Researcher: The site on our target, the mRNA interferase YoeB from the Parcubacteria group, mixes greasy side chains with acidic and basic ones. A nanobody has to cover the former without burying the latter unpartnered.

The target sequence is: MRIFFTSRFERSFKGLVSQLQQLARMKIDLFRESPFHPTLHTHKLSNSELWAFSVDNKNRVIFRFQKDGEALLINIGDHSIYRKIA

The starting nanobody is: EVQLVESGGGLVQPGGSLRLSCAASGVTSSTNIMGWFRQAPGKGREFVATHDTTGDYGRTNYADSVKGRFTISRDNAGNSVYLQMNSLRAEDTAVYYCLFVGGSRDLSPNGSSYWGQGTQVTVSS

Numbering runs sequentially along each chain, not by an antibody scheme. Where do we begin?

Modeller: Every structure and effect on binding here is computed, not measured. The nanobody's CDR1 and CDR2 touch the target's helical L23, M26 and L30, and its framework and CDR2 cover the target's H37 and P38. CDR3 reaches past the target's D29, R32 and E33 to F5, F9 and F13. Each variant is compared with the template, the best design so far.

Researcher: Suppose S29→Q and G111→D are introduced into the binder. What happens to its binding?

Modeller: It is predicted to weaken sharply, with no reliable pose. In the template, S29 in CDR1 grazes the target's Q22, and G111 in CDR3 grazes its D29 and R32. An aspartate might be repelled by D29, but either substitution could be responsible.

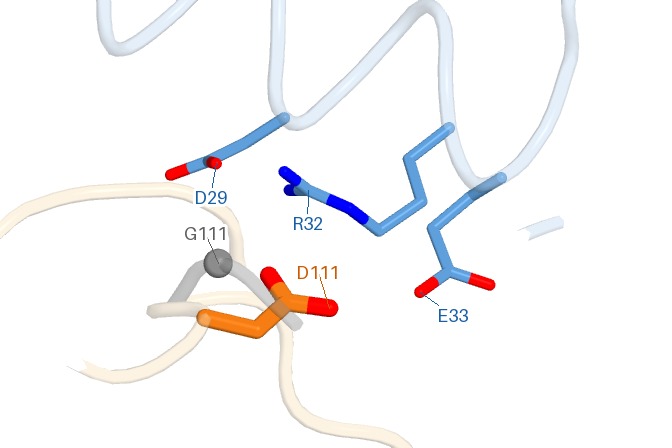
G111→D laid onto the template's pose near target D29, R32 and E33, with the old side chain gray, the new one orange and target residues blue. Only one of the repeated predictions is pictured each time, with dashes for its possible hydrogen bonds; a bond that most other predictions lack is treated as absent in the text.

Researcher: Is binding enhanced by G103→Y in CDR3?

Modeller: No, predicted binding is essentially unaltered. The glycine only brushes the target's M26 and D29. Tyrosine rests against the target's Q22, while binder W115 loses its hydrogen bond to E33. Gain and loss may cancel, and the template stays.

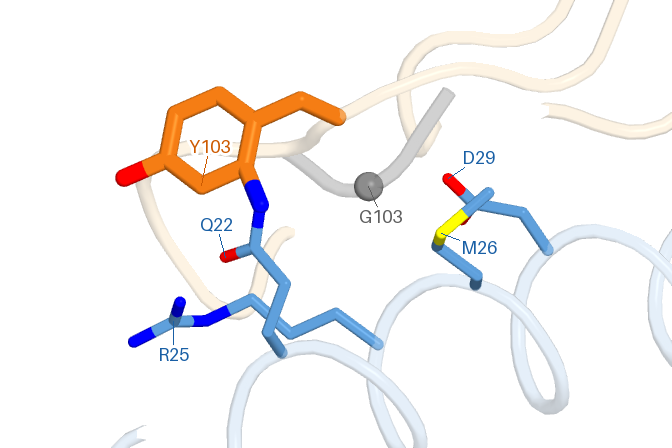
G103→Y with target Q22, R25, M26 and D29.

Researcher: Where does S113→K stand relative to the template?

Modeller: Far behind in the prediction, with no convincing placement on the target. S113 in CDR3 lies against the target's E33 and hydrogen-bonds to it. Lysine looks like a natural partner for that acid, but may be too long for so close a contact.

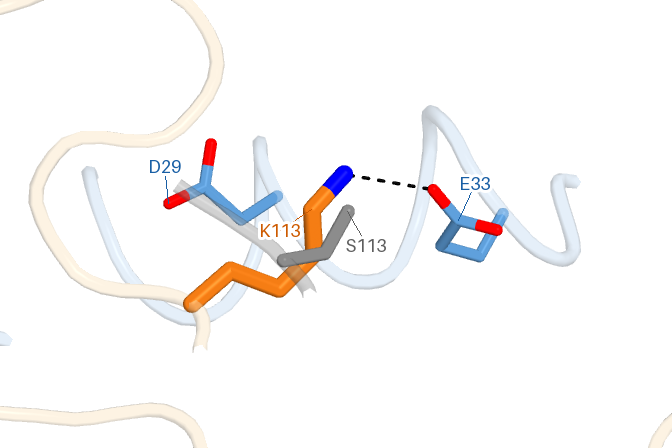
S113→K with target D29 and E33.

Researcher: I'm tempted to drop Y57→G with S113→N. Would that mean missing a better binder?

Modeller: Yes, it is predicted to bind better, and becomes the template. N113 keeps the hydrogen bond to the target's E33, adds one to the backbone of D29 and lies against that residue. Binder F37 and P109 gain contact with E33 and F4 respectively, although I33 leaves L30 and W115 loses its bond to E33. Position 57 in CDR2 has no lasting contact before or after. The compact amide is thus the likelier contributor, though it isn't isolated.

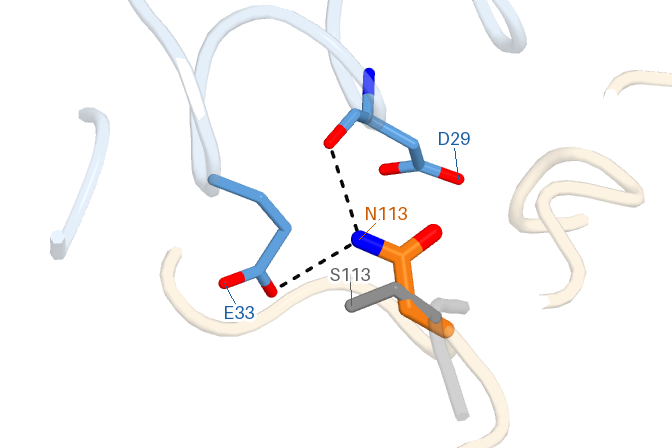
S113→N with target D29 and E33.

Researcher: Suppose L99→Y and R105→E go into CDR3. What then?

Modeller: Binding is expected to fall steeply, and no dependable pose emerges. L99 sits against the target's E33, where a tyrosine might not fit. R105 only skims the target's R25, so glutamate there looks attractive by charge, but any benefit is hidden in this pair.

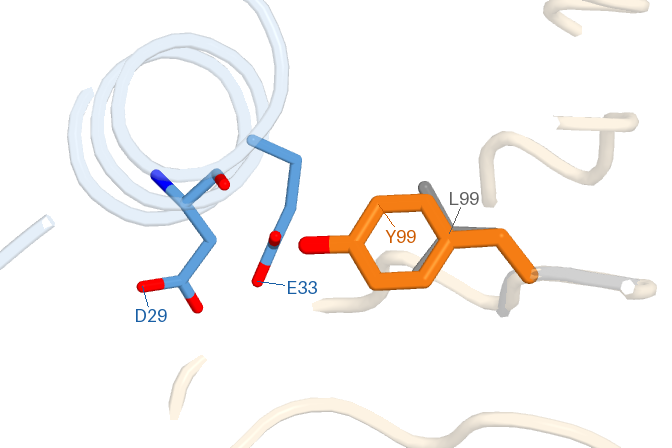
L99→Y laid onto the template's pose near target D29 and E33.

Researcher: Do L107→F and N110→E, both in CDR3, enhance binding?

Modeller: Yes, by the prediction, and both are carried forward. F107 keeps leucine's contacts with the target's F5, F9 and F13 and also reaches E10, so a ring seems to suit this aromatic patch. N110 hardly touches the target's R2 and R32, whereas E110 forms a salt bridge with R2. Binder P109 now meets R2 too, and G103's backbone bonds to D29. Either substitution, or both, could supply the gain.

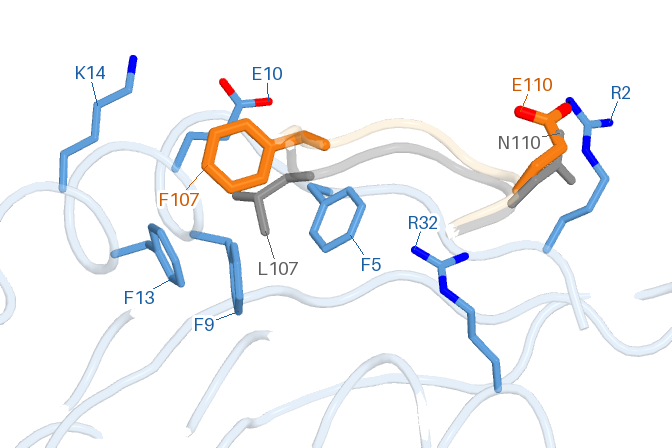
L107→F and N110→E with target R2, F5, F9, E10, F13 and R32.

Researcher: How does V101→I compare with that template?

Modeller: It comes out ahead in predicted binding and is the new template. This CDR3 valine touches the target's M26 and D29, and isoleucine's extra carbon extends the contact to L30. Binder I33 also settles against M26 and L30, and G102's backbone gains a hydrogen bond to Q22 as G103's bond to D29 goes. This substitution stands alone, and probably helps by filling out a hydrophobic cluster on the helix.

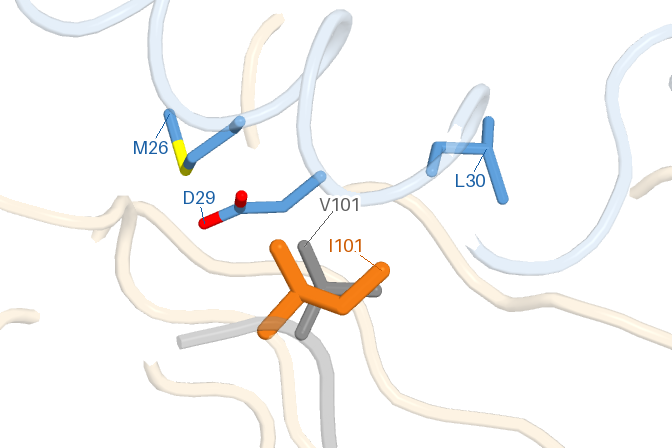
V101→I with target M26, D29 and L30.

Researcher: Would I miss a better binder by skipping R105→Y with F107→V?

Modeller: No, modelled binding declines greatly and the pose shifts. R105 hydrogen-bonds to the target's Q22 and lies along R25, despite their like charges. Y105 instead touches R25 and M26 and bonds to D29. V107 has no stable target contact, plausibly because it is too short to reach the phenylalanines. Binder L99 also leaves E33, and the backbone bonds from G102 to Q22 and S104 to D29 disappear.

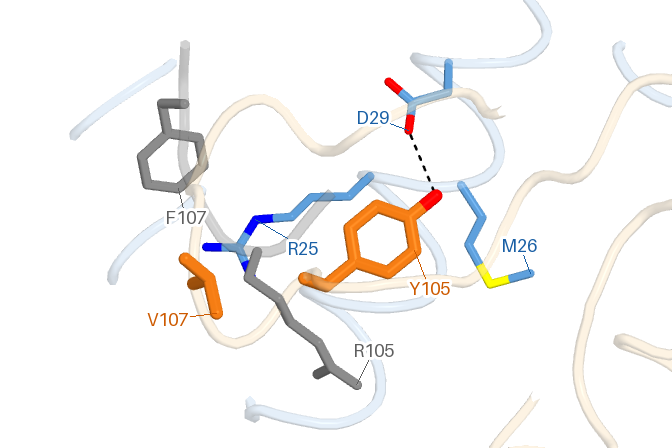
F107→V and R105→Y, with the old binder laid onto the new pose, near target R25, M26 and D29.

Researcher: What would I101→M with F107→R do?

Modeller: It would probably weaken binding severely, and no trustworthy pose is found. Methionine replaces the branched side chain against the target's M26, D29 and L30 with a flexible one. Arginine brings a charge to the aromatic patch. Both are plausible causes.

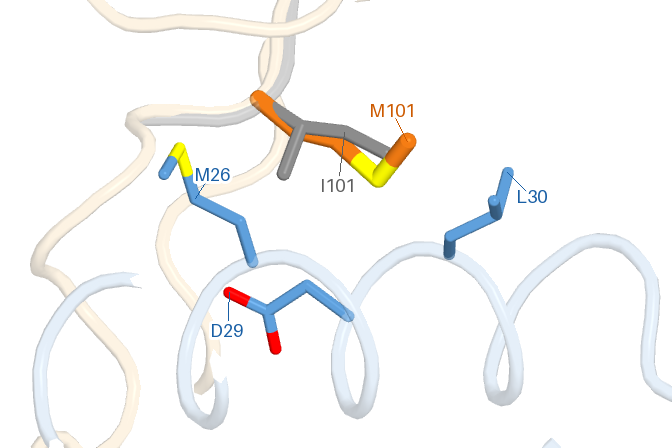
I101→M laid onto the template's pose near target M26, D29 and L30.

Researcher: Is binding enhanced by G103→Q with F107→L?

Modeller: No, it is predicted to diminish. L107 keeps the target's F5 and F13 and picks up R25, but gives up F9 and E10. Q103 leans on Q22, which the glycine only grazes. Binder S104 and E110 gain backbone bonds to Q22 and R32 respectively, but the G102–Q22 and S104–D29 backbone bonds go, as does I33's contact with M26. This fits a preference for phenylalanine at 107 without isolating it.

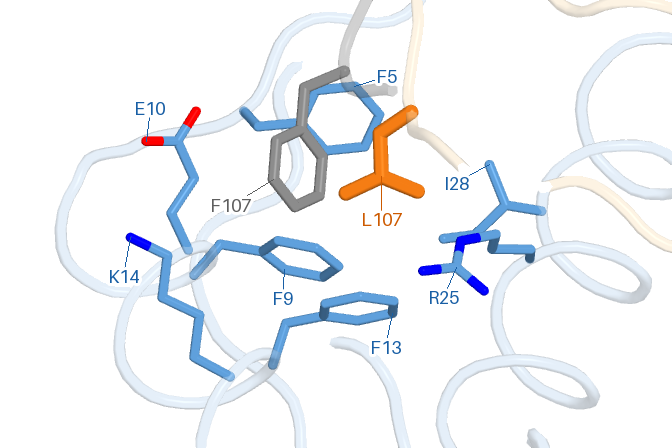
F107→L with target F5, F9, E10, F13 and R25.

Researcher: Where does I33→L with R105→K stand?

Modeller: Far behind the template, as computed. L33 in CDR1 touches the target's M26 and L30 just as isoleucine does. K105 keeps the charge but loses arginine's bond to Q22 and scarcely meets R25. Binder G102 also loses Q22, though T31 gains contact there, and binder R59 comes near the like-charged K27. Arginine's flat, bond-rich end group may matter more than its charge, but leucine's different shape could also contribute.

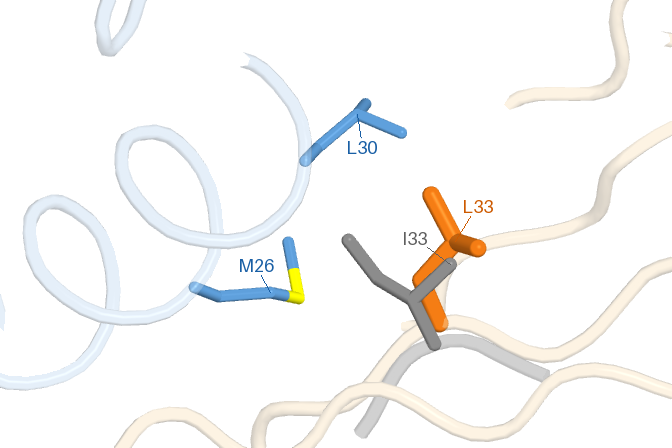
I33→L with target M26 and L30.

Researcher: I'm inclined to leave out P109→G. Would I lose a better binder?

Modeller: No, predicted binding collapses, leaving no credible pose. P109 in CDR3 rests on the target's R2 and F4, and its backbone hydrogen-bonds to R32 and to the backbone of I3, in a strand. Glycine could in principle make those bonds, so the loss probably reflects the ring's packing and its stiffening of the loop.

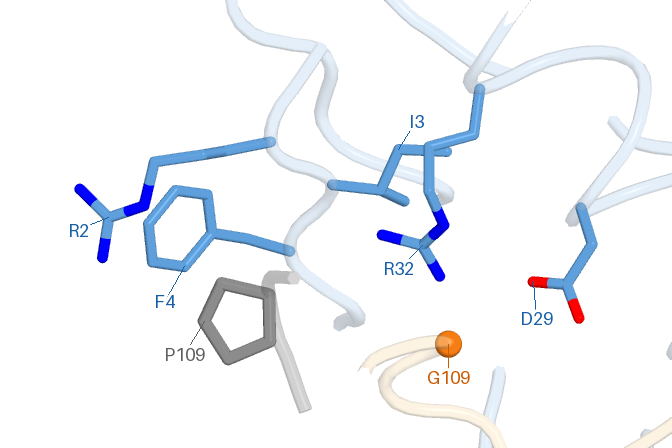
P109→G laid onto the template's pose near target R2, I3, F4 and R32.

Researcher: Suppose we introduce T54→A and G111→S. What happens?

Modeller: Binding likely weakens a great deal, and the nanobody shifts position. T54 in CDR2 sits on the target's L23 and M26, and G111 brushes R32, but neither replacement holds a contact. Binder L99, P109 and N113 also lose their packing against E33, R2 and D29 respectively. Alanine may be too small, or the loop may need glycine's flexibility at 111.

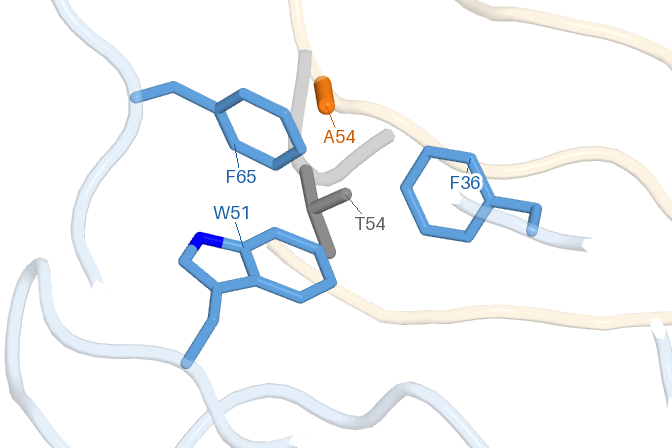
T54→A, with the old binder laid onto the new pose, near target F36, W51 and F65.

Researcher: Does S108→W with E110→R improve binding?

Modeller: No, the prediction is weaker. S108 in CDR3 is barely in contact, while tryptophan packs against the target's F5, F13, R25 and I28. However, R110 gives up the salt bridge to R2 and only skims R32. Binder S104 loses its bonds to D29, and L99 leaves E33. Reversing the charge near the target's arginines may outweigh anything tryptophan adds.

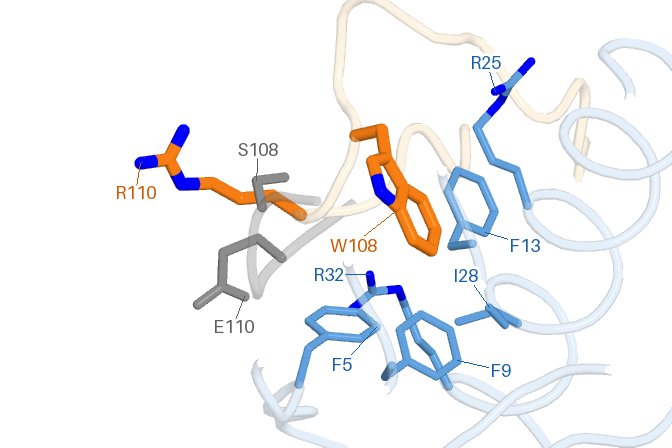
S108→W and E110→R, with the old binder laid onto the new pose, near target F5, F13, R25, I28 and R32.

Researcher: Where does G103→R stand against the template?

Modeller: Far behind in predicted binding. Arginine lies against the target's Q22 and binder F107 gains R25, but the G102–Q22 and S104–D29 backbone bonds and the I33–M26 contact vanish, as in the G103→Q variant. A side chain here seems to disturb this template's loop, and a positive charge near R25 may add to the cost. Tyrosine is tolerated in the starting design, but that lacks those backbone bonds anyway.

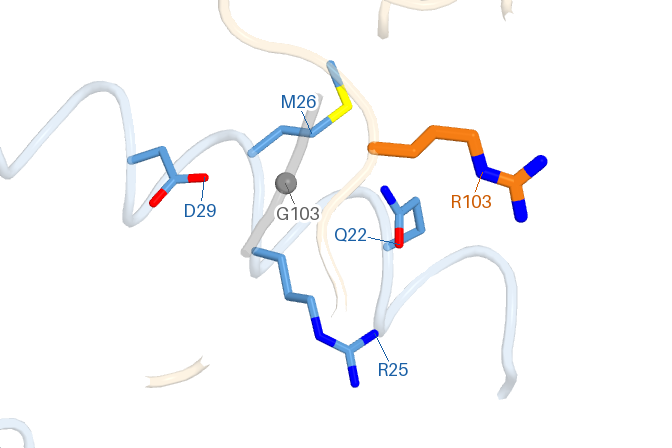
G103→R with target Q22, R25, M26 and D29.

Researcher: Would dropping I33→L with P109→G cost me a better binder?

Modeller: No, computed binding falls drastically, without a settled pose. I33's contacts with the target's M26 and L30 and P109's hold on the strand are both at stake. P109→G does similar damage alone, so this says little about leucine.

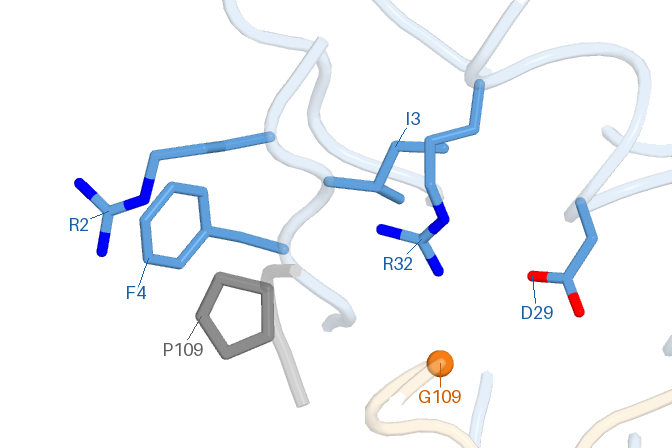
P109→G laid onto the template's pose near target R2, I3, F4 and R32.

Researcher: What if T50→K and R59→G go into CDR2?

Modeller: Binding is expected to be much weaker, and the binder cannot be placed with confidence. T50 hydrogen-bonds to the target's H37, while R59 only grazes T39. A long, charged lysine may not fit where threonine does, though removing the arginine could matter too.

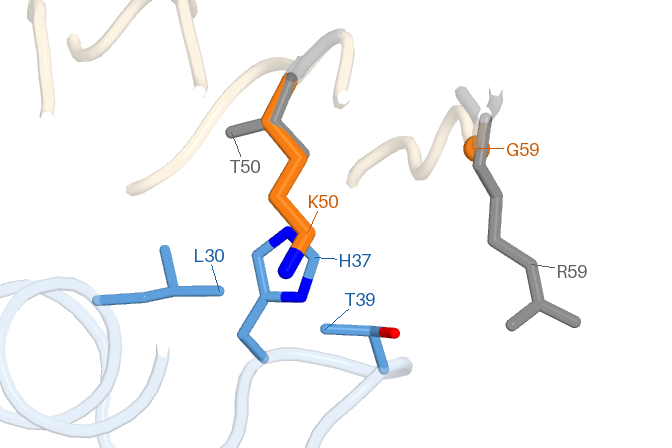
T50→K and R59→G laid onto the template's pose near target L30, H37 and T39.

Researcher: Which design is best overall?

Modeller: The template carrying Y57→G, V101→I, L107→F, N110→E and S113→N. It is predicted to bind far better than the start, with a confidently modelled interface.

Its sequence is: EVQLVESGGGLVQPGGSLRLSCAASGVTSSTNIMGWFRQAPGKGREFVATHDTTGDGGRTNYADSVKGRFTISRDNAGNSVYLQMNSLRAEDTAVYYCLFIGGSRDFSPEGSNYWGQGTQVTVSS

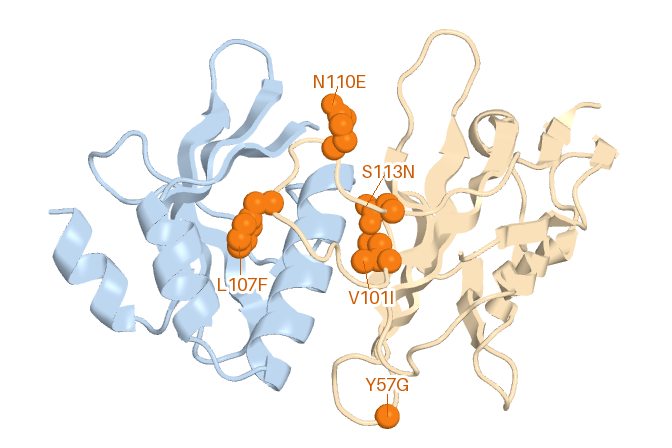
The whole final complex, with the target pale blue, the binder pale orange and side chains that differ from the start as orange spheres.

Researcher: So what does this target want from a binder?

Modeller: The predictions favor branched side chains over the target's L23, M26 and L30, supplied by binder I101, I33 and T54. They favor an aromatic ring at 107 against the target's F5, F9 and F13, and proline at 109 along its first strand. Among polar partners, they favor glutamate at 110 for R2, asparagine at 113 for D29 and E33, arginine at 105 for Q22 and threonine at 50 for H37. Glycine at 103 appears to preserve the neighbouring backbone bonds. The evidence is cleanest for 101 and 109, since most other preferences rest on paired substitutions.

The predictions argue against loosening the loop at 109, shrinking 107, and placing long positive side chains at 103, 110 or 113. A nearby opposite charge or an added contact is not enough reason for a substitution if it disturbs the way CDR3 lies on the target.